The target is an ArdA family antirestriction protein from Enterobacteriaceae.

Target sequence: MHTVTTPAVYVGTYHKYNCGSLAGQWLDVTDFDDEAEFYAACRALHADEAEPELMFQDNEGFPSDMASECHINWAFVEAFKSAEENHQAVVGGLYRRLRF

Starting nanobody sequence: QVQLVESGGGSVQAGGSLRLSCAASGNTDDISIMGWFRQGPGKEREGVASIFRRSGNTYYTDSVKGRFTISQDNAKNTIYLQMNSLKPEDTAMYFCAGKLRRPGTLDVEDEADYWGRGTQVTVSS

The predicted pose of the binder on its target:
Amino acid sequence: MHTVTTPAVYVGTYHKYNCGSLAGQWLDVTDFDDEAEFYAACRALHADEAEPELMFQDNEGFPSDMASECHINWAFVEAFKSAEENHQAVVGGLYRRLRF
Amino acid sequence: QVQLVESGGGSVQAGGSLRLSCAASGNTDDISIMGWFRQGPGKEREGVASIFRRSGNTYYTDSVKGRFTISQDNAKNTIYLQMNSLKPEDTAMYFCAGKLRRPGTLDVEDEADYWGRGTQVTVSS
Repeated sequence: MHTVTTPAVYVGTYHKYNCGSLAGQWLDVTDFDDEAEFYAACRALHADEAEPELMFQDNEGFPSDMASECHINWAFVEAFKSAEENHQAVVGGLYRRLRF
Repeated sequence: QVQLVESGGGSVQAGGSLRLSCAASGNTDDISIMGWFRQGPGKEREGVASIFRRSGNTYYTDSVKGRFTISQDNAKNTIYLQMNSLKPEDTAMYFCAGKLRRPGTLDVEDEADYWGRGTQVTVSS
């Protein structure tokens, strides 16, 4: 049984949230080469807004202090990518030992 | 396919309470968000409350904060809207909505993927 969930966030904007809109999308953060590419994709999702204020309305696959509605700990994302590339990484145990 | 069926609507005097239910059936595993929208007379449909099914995170439009509570029973594939301290301006057709999880960079849409037929709530003064 697998117990590891790939880190993902639901990317909305504060504007759409305040309007009661469900508009947004789940993005797997590990699909992006770096933080800049991830934020570019988030802004592209909300290209209907000239300067979207991004809101991560939900997340999964992060420890409780590694993601919030306005912040993603990118060091955790990079550690997760490294652990997946290393076939010897122990799911969960390595997770707790990584510096976050 | 997913079917959403609302129930619990009706008429109530101002200050009263109602509890709406929305049962989801079919291939519900990919629904990540469920919520309530409403459309009052002569008004556009507006979001009321939403809940992320896995995390339980909830969101509310300002006009209902403190009065309405969205909740879920995932074993029954059902969400609820507890509406307290009802006001005449809450009079509307209330729709249940569901949004599929679609990871990736697809364009964002305002509307949900599935809608119920709606249940009428009427609040008299």

Every structure and binding effect described here is a computational prediction, not a measurement.

## Design 1

Mutating the binder's arginine 102 to asparagine (numbered sequentially along the chain) leaves predicted binding about the same. This CDR3 arginine only grazes target Gln25 and Trp26, and asparagine makes no lasting contact, suggesting that the side chain contributes little. Binder Val108 also loses its packing against target Ala23. The starting nanobody remains the baseline, the best design so far, on which each new design is built and against which it is judged.

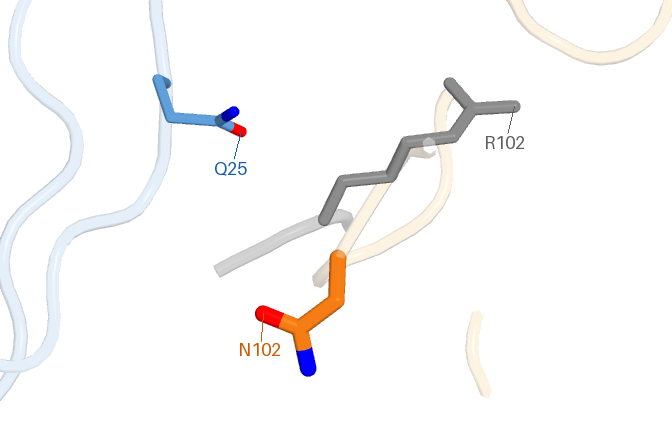
Arginine 102 to asparagine near target Gln25, with the old side chain in gray, the new one in orange and target residues in blue. Dashes in these pictures mark polar contacts in a single prediction; some don't hold up in repeat predictions, and the text doesn't count them.

## Design 2

Changing tyrosine 59 to histidine and leucine 106 to isoleucine is computed to be favorable. In CDR2, Tyr59 lies against target Tyr17, Met55 and Gln57 and hydrogen-bonds to the Gln57 backbone, whereas His59 both packs against and hydrogen-bonds to Tyr17. In CDR3, Leu106 brushes target Leu45 and Ile106 has no stable contact, while Val108 stops packing against target Ala23. Pairing a small polar ring with the target tyrosine may explain the gain, although neither mutation is tested alone. Both enter the baseline.

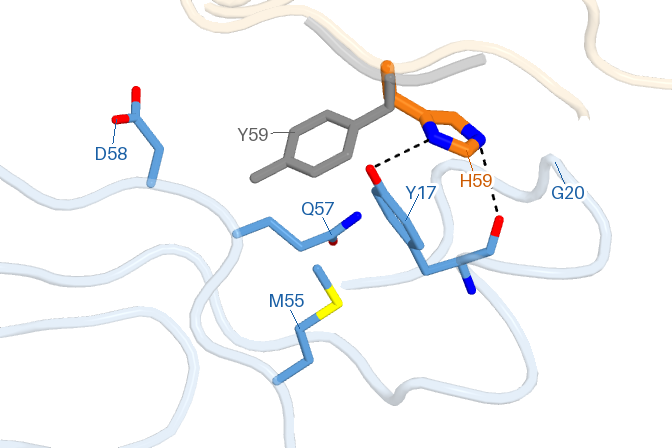
Tyrosine 59 to histidine, with target Tyr17, Gly20, Met55, Gln57 and Asp58.

## Design 3

With arginine 54 changed to glutamate and glutamate 111 to leucine, the nanobody is predicted to bind much more weakly. The salt bridge from CDR2 Arg54 to target Glu60 gives way to two neighboring negative charges. In CDR3, Glu111 hydrogen-bonds to target Ser21 and the Leu22 backbone, which the nonpolar leucine merely skims. Binder Ser32 also loses its hydrogen bond to target Trp26. Repulsion and lost hydrogen bonds could both contribute, and neither mutation is kept.

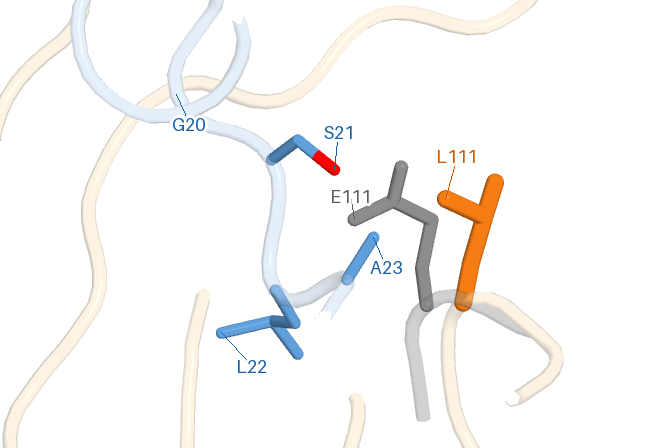
Glutamate 111 to leucine, with target Gly20, Ser21, Leu22 and Ala23.

## Design 4

The CDR2 mutations asparagine 57 to tyrosine and histidine 59 to arginine are together computed to be strongly unfavorable. In the baseline, Asn57 hydrogen-bonds to target Asp58 and His59 engages target Tyr17. Larger side chains may fit poorly here, but the variant cannot be placed reliably on the target, so its contacts are unknown. The baseline stands.

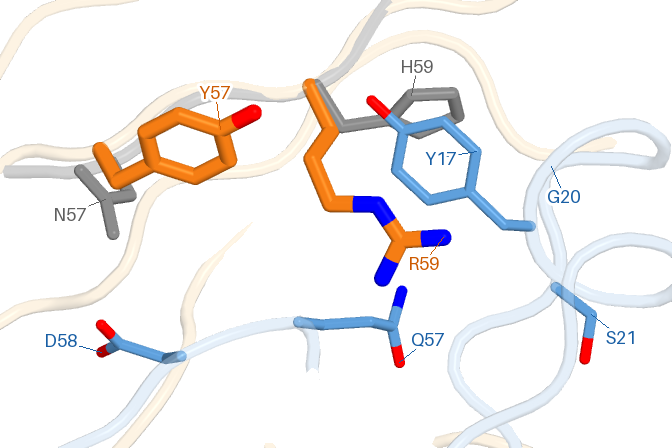
Asparagine 57 to tyrosine and histidine 59 to arginine, overlaid on the baseline pose near target Tyr17, Gln57 and Asp58.

## Design 5

Mutating phenylalanine 52 to leucine and lysine 99 to histidine gives a design predicted to bind far more weakly. Phe52 in CDR2 nestles among target Tyr10, Trp26, Gln57 and Asp58, while Lys99 in CDR3 hydrogen-bonds to target Tyr10 and the backbones of Leu22 and Gly24. Leucine lacks the aromatic face and histidine lacks lysine's reach, but with no dependable model of the complex, these explanations are tentative. Both mutations are dropped.

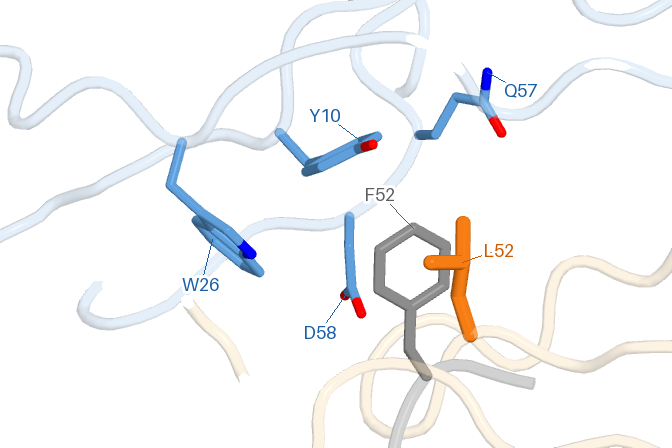
Phenylalanine 52 to leucine, with target Tyr10, Trp26, Gln57 and Asp58.

## Design 6

Proline 103 to phenylalanine is computed to be highly unfavorable. This CDR3 proline has no persistent target contact, and phenylalanine adds packing against target Ala8, so the contacts do not explain the result. Proline may help shape the loop, or the bulky ring may be hard to accommodate. Pro103 stays.

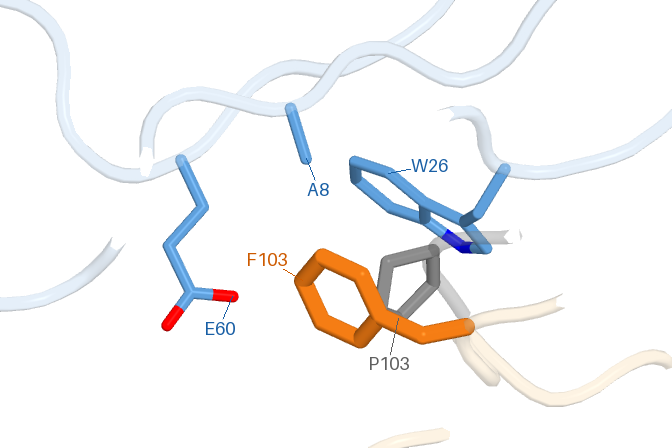
Proline 103 to phenylalanine, with the baseline binder overlaid on the new pose near target Ala8, Trp26 and Glu60.

## Design 7

When arginine 54 is mutated to histidine, the nanobody is predicted to bind more weakly. The salt bridge to target Glu60 disappears, and the shorter, mostly neutral histidine finds no stable partner. Together with design 3, this suggests that the position needs a long, positively charged side chain. The baseline retains Arg54.

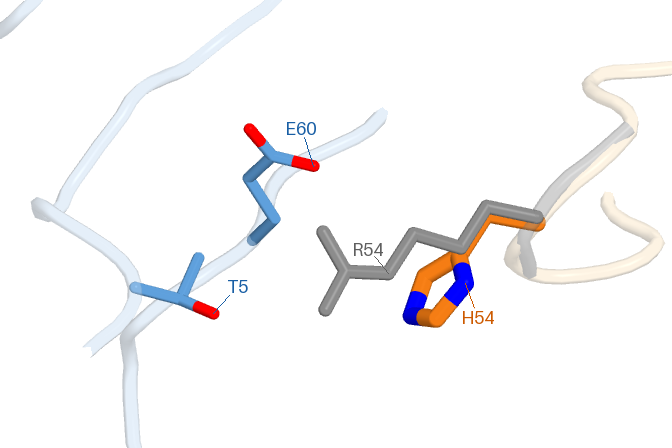
Arginine 54 to histidine, with target Thr5 and Glu60.

## Design 8

Combining phenylalanine 52 to asparagine with serine 55 to lysine is computed to be very unfavorable. These CDR2 mutations remove the ring that rests against target Tyr10 and Trp26 and the small side chain at a position that hydrogen-bonds to target Asp58. Either loss could matter, but the new binding geometry is too uncertain to interpret. Neither mutation is carried forward.

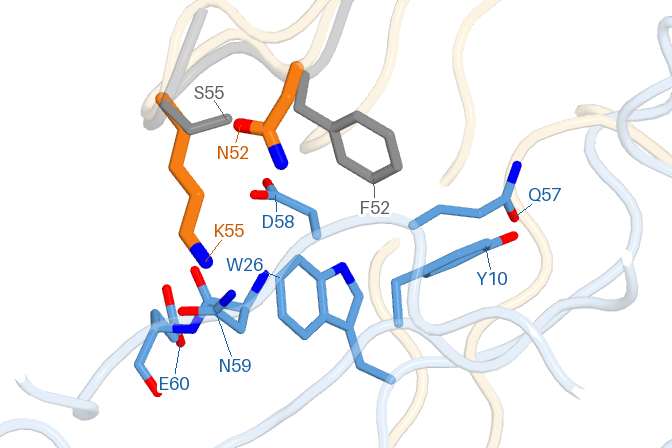
Phenylalanine 52 to asparagine and serine 55 to lysine, overlaid on the baseline pose near target Tyr10, Trp26, Asp58 and Glu60.

## Design 9

With aspartate 107 changed to proline and valine 108 to isoleucine, the nanobody is predicted to bind more tightly. In the baseline CDR3, Asp107 makes no lasting contact and Val108 only brushes target Leu45. Ile108 packs against target Ala23, Gly24 and Leu45 and forms a backbone-to-backbone hydrogen bond with Leu45. Pro107 lightly touches target Ala44, Leu45 and Ala47, and binder Ile106 gains packing against Ala44. The larger isoleucine may fill this nonpolar patch while proline stiffens the loop, though their effects are not separated. Both join the baseline.

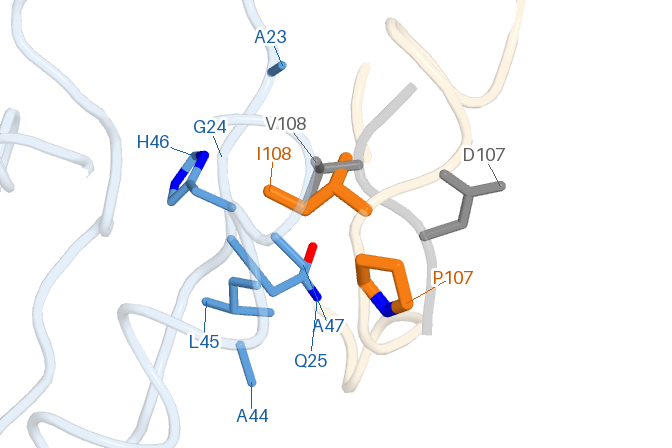
Aspartate 107 to proline and valine 108 to isoleucine, with target Ala23, Gly24, Ala44, Leu45 and Ala47.

## Design 10

The mutation of arginine 101 to histidine is computed to be unfavorable. Both side chains at this CDR3 position pack against target Trp26, but histidine loses the salt bridge to target Glu60. Binder Lys99 also loses its hydrogen bond to the target Gly24 backbone. As at position 54, a positive charge near Glu60 appears useful, and Arg101 is retained.

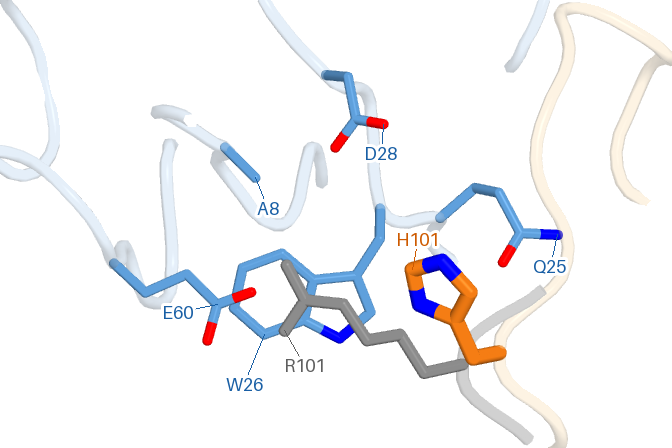
Arginine 101 to histidine, with target Trp26, Asp28 and Glu60.

## Design 11

A design carrying histidine 59 to tyrosine and arginine 101 to lysine is predicted to bind more weakly. Tyr59 packs against target Tyr17 and Gly20, trading histidine's hydrogen bonds with Tyr17 for one to the Gly20 backbone. Lys101 preserves the contacts with target Trp26 and Glu60. Elsewhere, binder Thr105 gains a backbone hydrogen bond to target Gln25, but binder Phe52 leaves target Trp26, and binder Asn57 and Lys99 lose their hydrogen bonds to target Asp58 and Gly24, respectively. These scattered losses may account for the result, which cannot be assigned to either mutation. The baseline is unchanged.

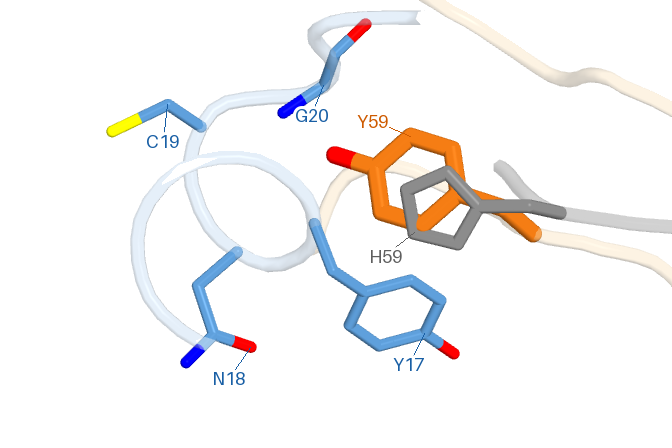
Histidine 59 to tyrosine, with target Tyr17, Asn18, Cys19 and Gly20.

## Design 12

Mutating serine 55 to tyrosine and arginine 102 to phenylalanine is computed to be strongly unfavorable. In the baseline, Ser55 hydrogen-bonds to target Asp58 and Arg102 just reaches target Gln25. No trustworthy arrangement emerges for the variant. Bulk at position 55 is a possible cause shared with design 8, but each design includes a second mutation. The pair is discarded.

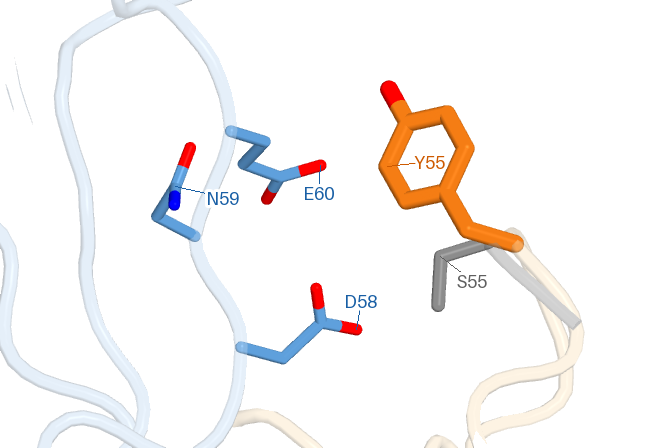
Serine 55 to tyrosine, with target Asp58, Asn59 and Glu60.

## Design 13

Together, glycine 104 to serine and isoleucine 106 to lysine are computed to be roughly neutral. Within CDR3, Ser104 turns a glancing contact with target Gln25 into packing, and Thr105 gains contact with target Phe32. Lys106 gives up isoleucine's packing against target Ala44 and Leu45, only grazing the latter. The gains and losses may cancel, or may all be minor. Neither mutation is adopted.

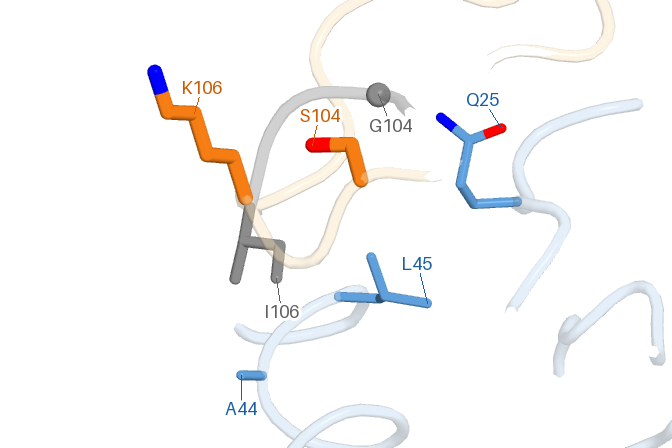
Glycine 104 to serine and isoleucine 106 to lysine, with target Gln25, Ala44 and Leu45.

## Design 14

Glycine 104 to serine alone leaves predicted binding essentially unchanged. Where glycine skims target Gln25, serine here packs against target Leu27. Binder Lys99 exchanges packing on target Tyr10 for hydrogen bonds to Tyr10 and the Leu22 backbone, and binder Ile106 loses its packing on target Ala44 and Leu45. Comparison with design 13 suggests that serine at 104 and lysine at 106 each matter little. Gly104 remains.

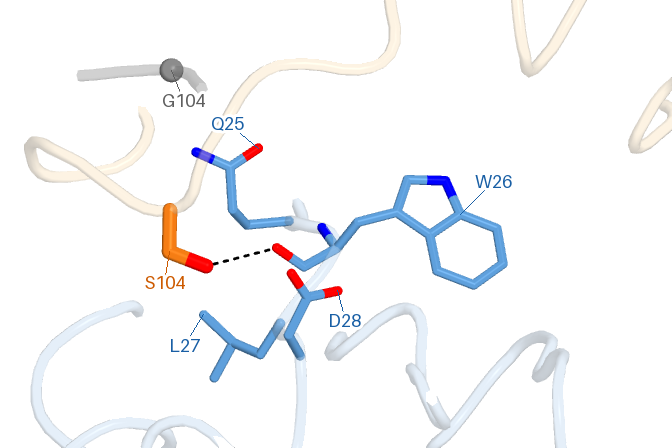
Glycine 104 to serine, with the baseline binder overlaid on the new pose near target Gln25, Trp26, Leu27 and Asp28.

## Design 15

Changing isoleucine 33 to leucine yields a nanobody predicted to bind more tightly. At this CDR1 position, both residues pack against target Tyr10 and Leu22, so their contact partners do not explain the gain. Binder Lys99 does add packing against Leu22, and leucine's different branching may let this hydrophobic cluster fit more closely. Leu33 becomes part of the baseline.

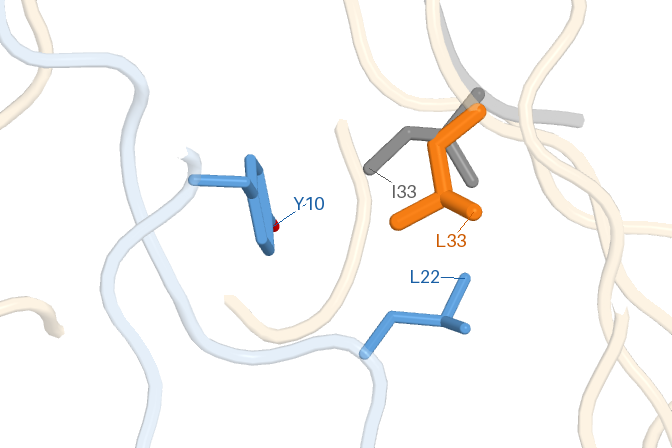
Isoleucine 33 to leucine, with target Tyr10 and Leu22.

## Design 16

The pairing of arginine 101 to histidine with proline 103 to phenylalanine is computed to be highly unfavorable. In the baseline, Arg101 engages target Trp26 and Glu60, and Pro103 lightly touches target Gln25. The variant's placement is too doubtful to assign contacts, but the outcome agrees with those of the separate mutations in designs 6 and 10. Neither is kept.

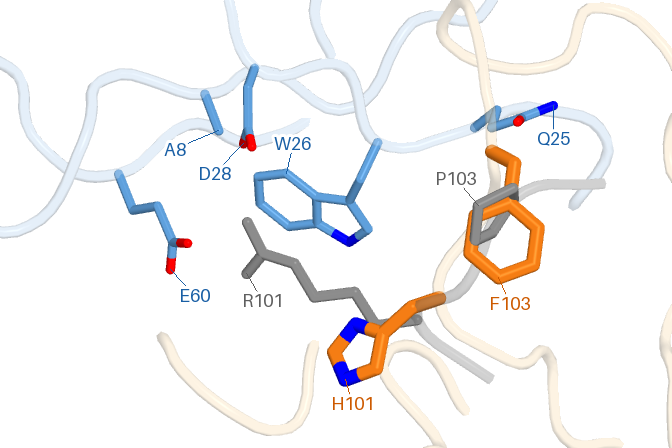
Arginine 101 to histidine and proline 103 to phenylalanine, overlaid on the baseline pose near target Ala8, Gln25, Trp26 and Glu60.

## Final design and target preferences

The best design combines isoleucine 33 to leucine, tyrosine 59 to histidine, leucine 106 to isoleucine, aspartate 107 to proline and valine 108 to isoleucine. It is predicted to bind much more tightly than the starting nanobody, with moderate confidence in the modelled interface.

Final sequence: QVQLVESGGGSVQAGGSLRLSCAASGNTDDISLMGWFRQGPGKEREGVASIFRRSGNTHYTDSVKGRFTISQDNAKNTIYLQMNSLKPEDTAMYFCAGKLRRPGTIPIEDEADYWGRGTQVTVSS

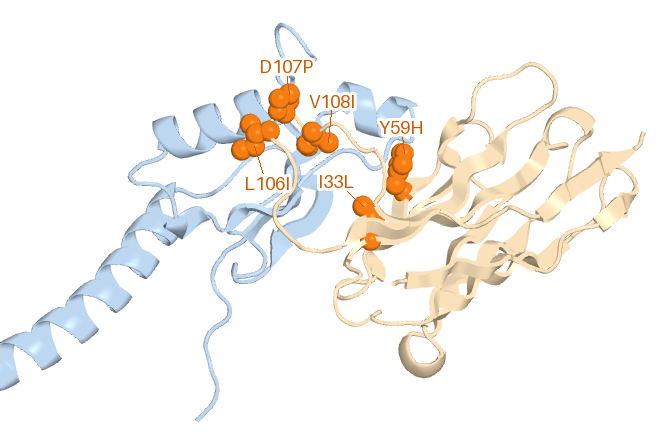
The final complex, with the target in pale blue, the binder in pale orange and side chains that differ from the start as orange spheres.

The predictions favor a binder that covers target Tyr10, Leu22 and Trp26 with nonpolar side chains: leucine at 33, an aromatic ring at 52 and the untested framework Phe37, supported by Lys99. They also favor long, positive side chains at 54 and 101, both arginine here, facing target Glu60. Around this core, binder Ser55 and Asn57 hydrogen-bond to target Asp58, binder His59 to target Tyr17, and binder Glu111 to target Ser21 and Leu22. The binder's Pro107 and Ile108 are favored as a pair beside target Ala23 and Leu45, while positions 102, 104 and 106 tolerate at least some change.

The predictions argue against histidine at 54 or 101 and phenylalanine in place of Pro103. On the less direct evidence of paired mutations, they also disfavor a negative charge at 54, smaller nonaromatic residues at 52, larger residues at 55, 57 and 59, histidine at 99 and a nonpolar residue at 111.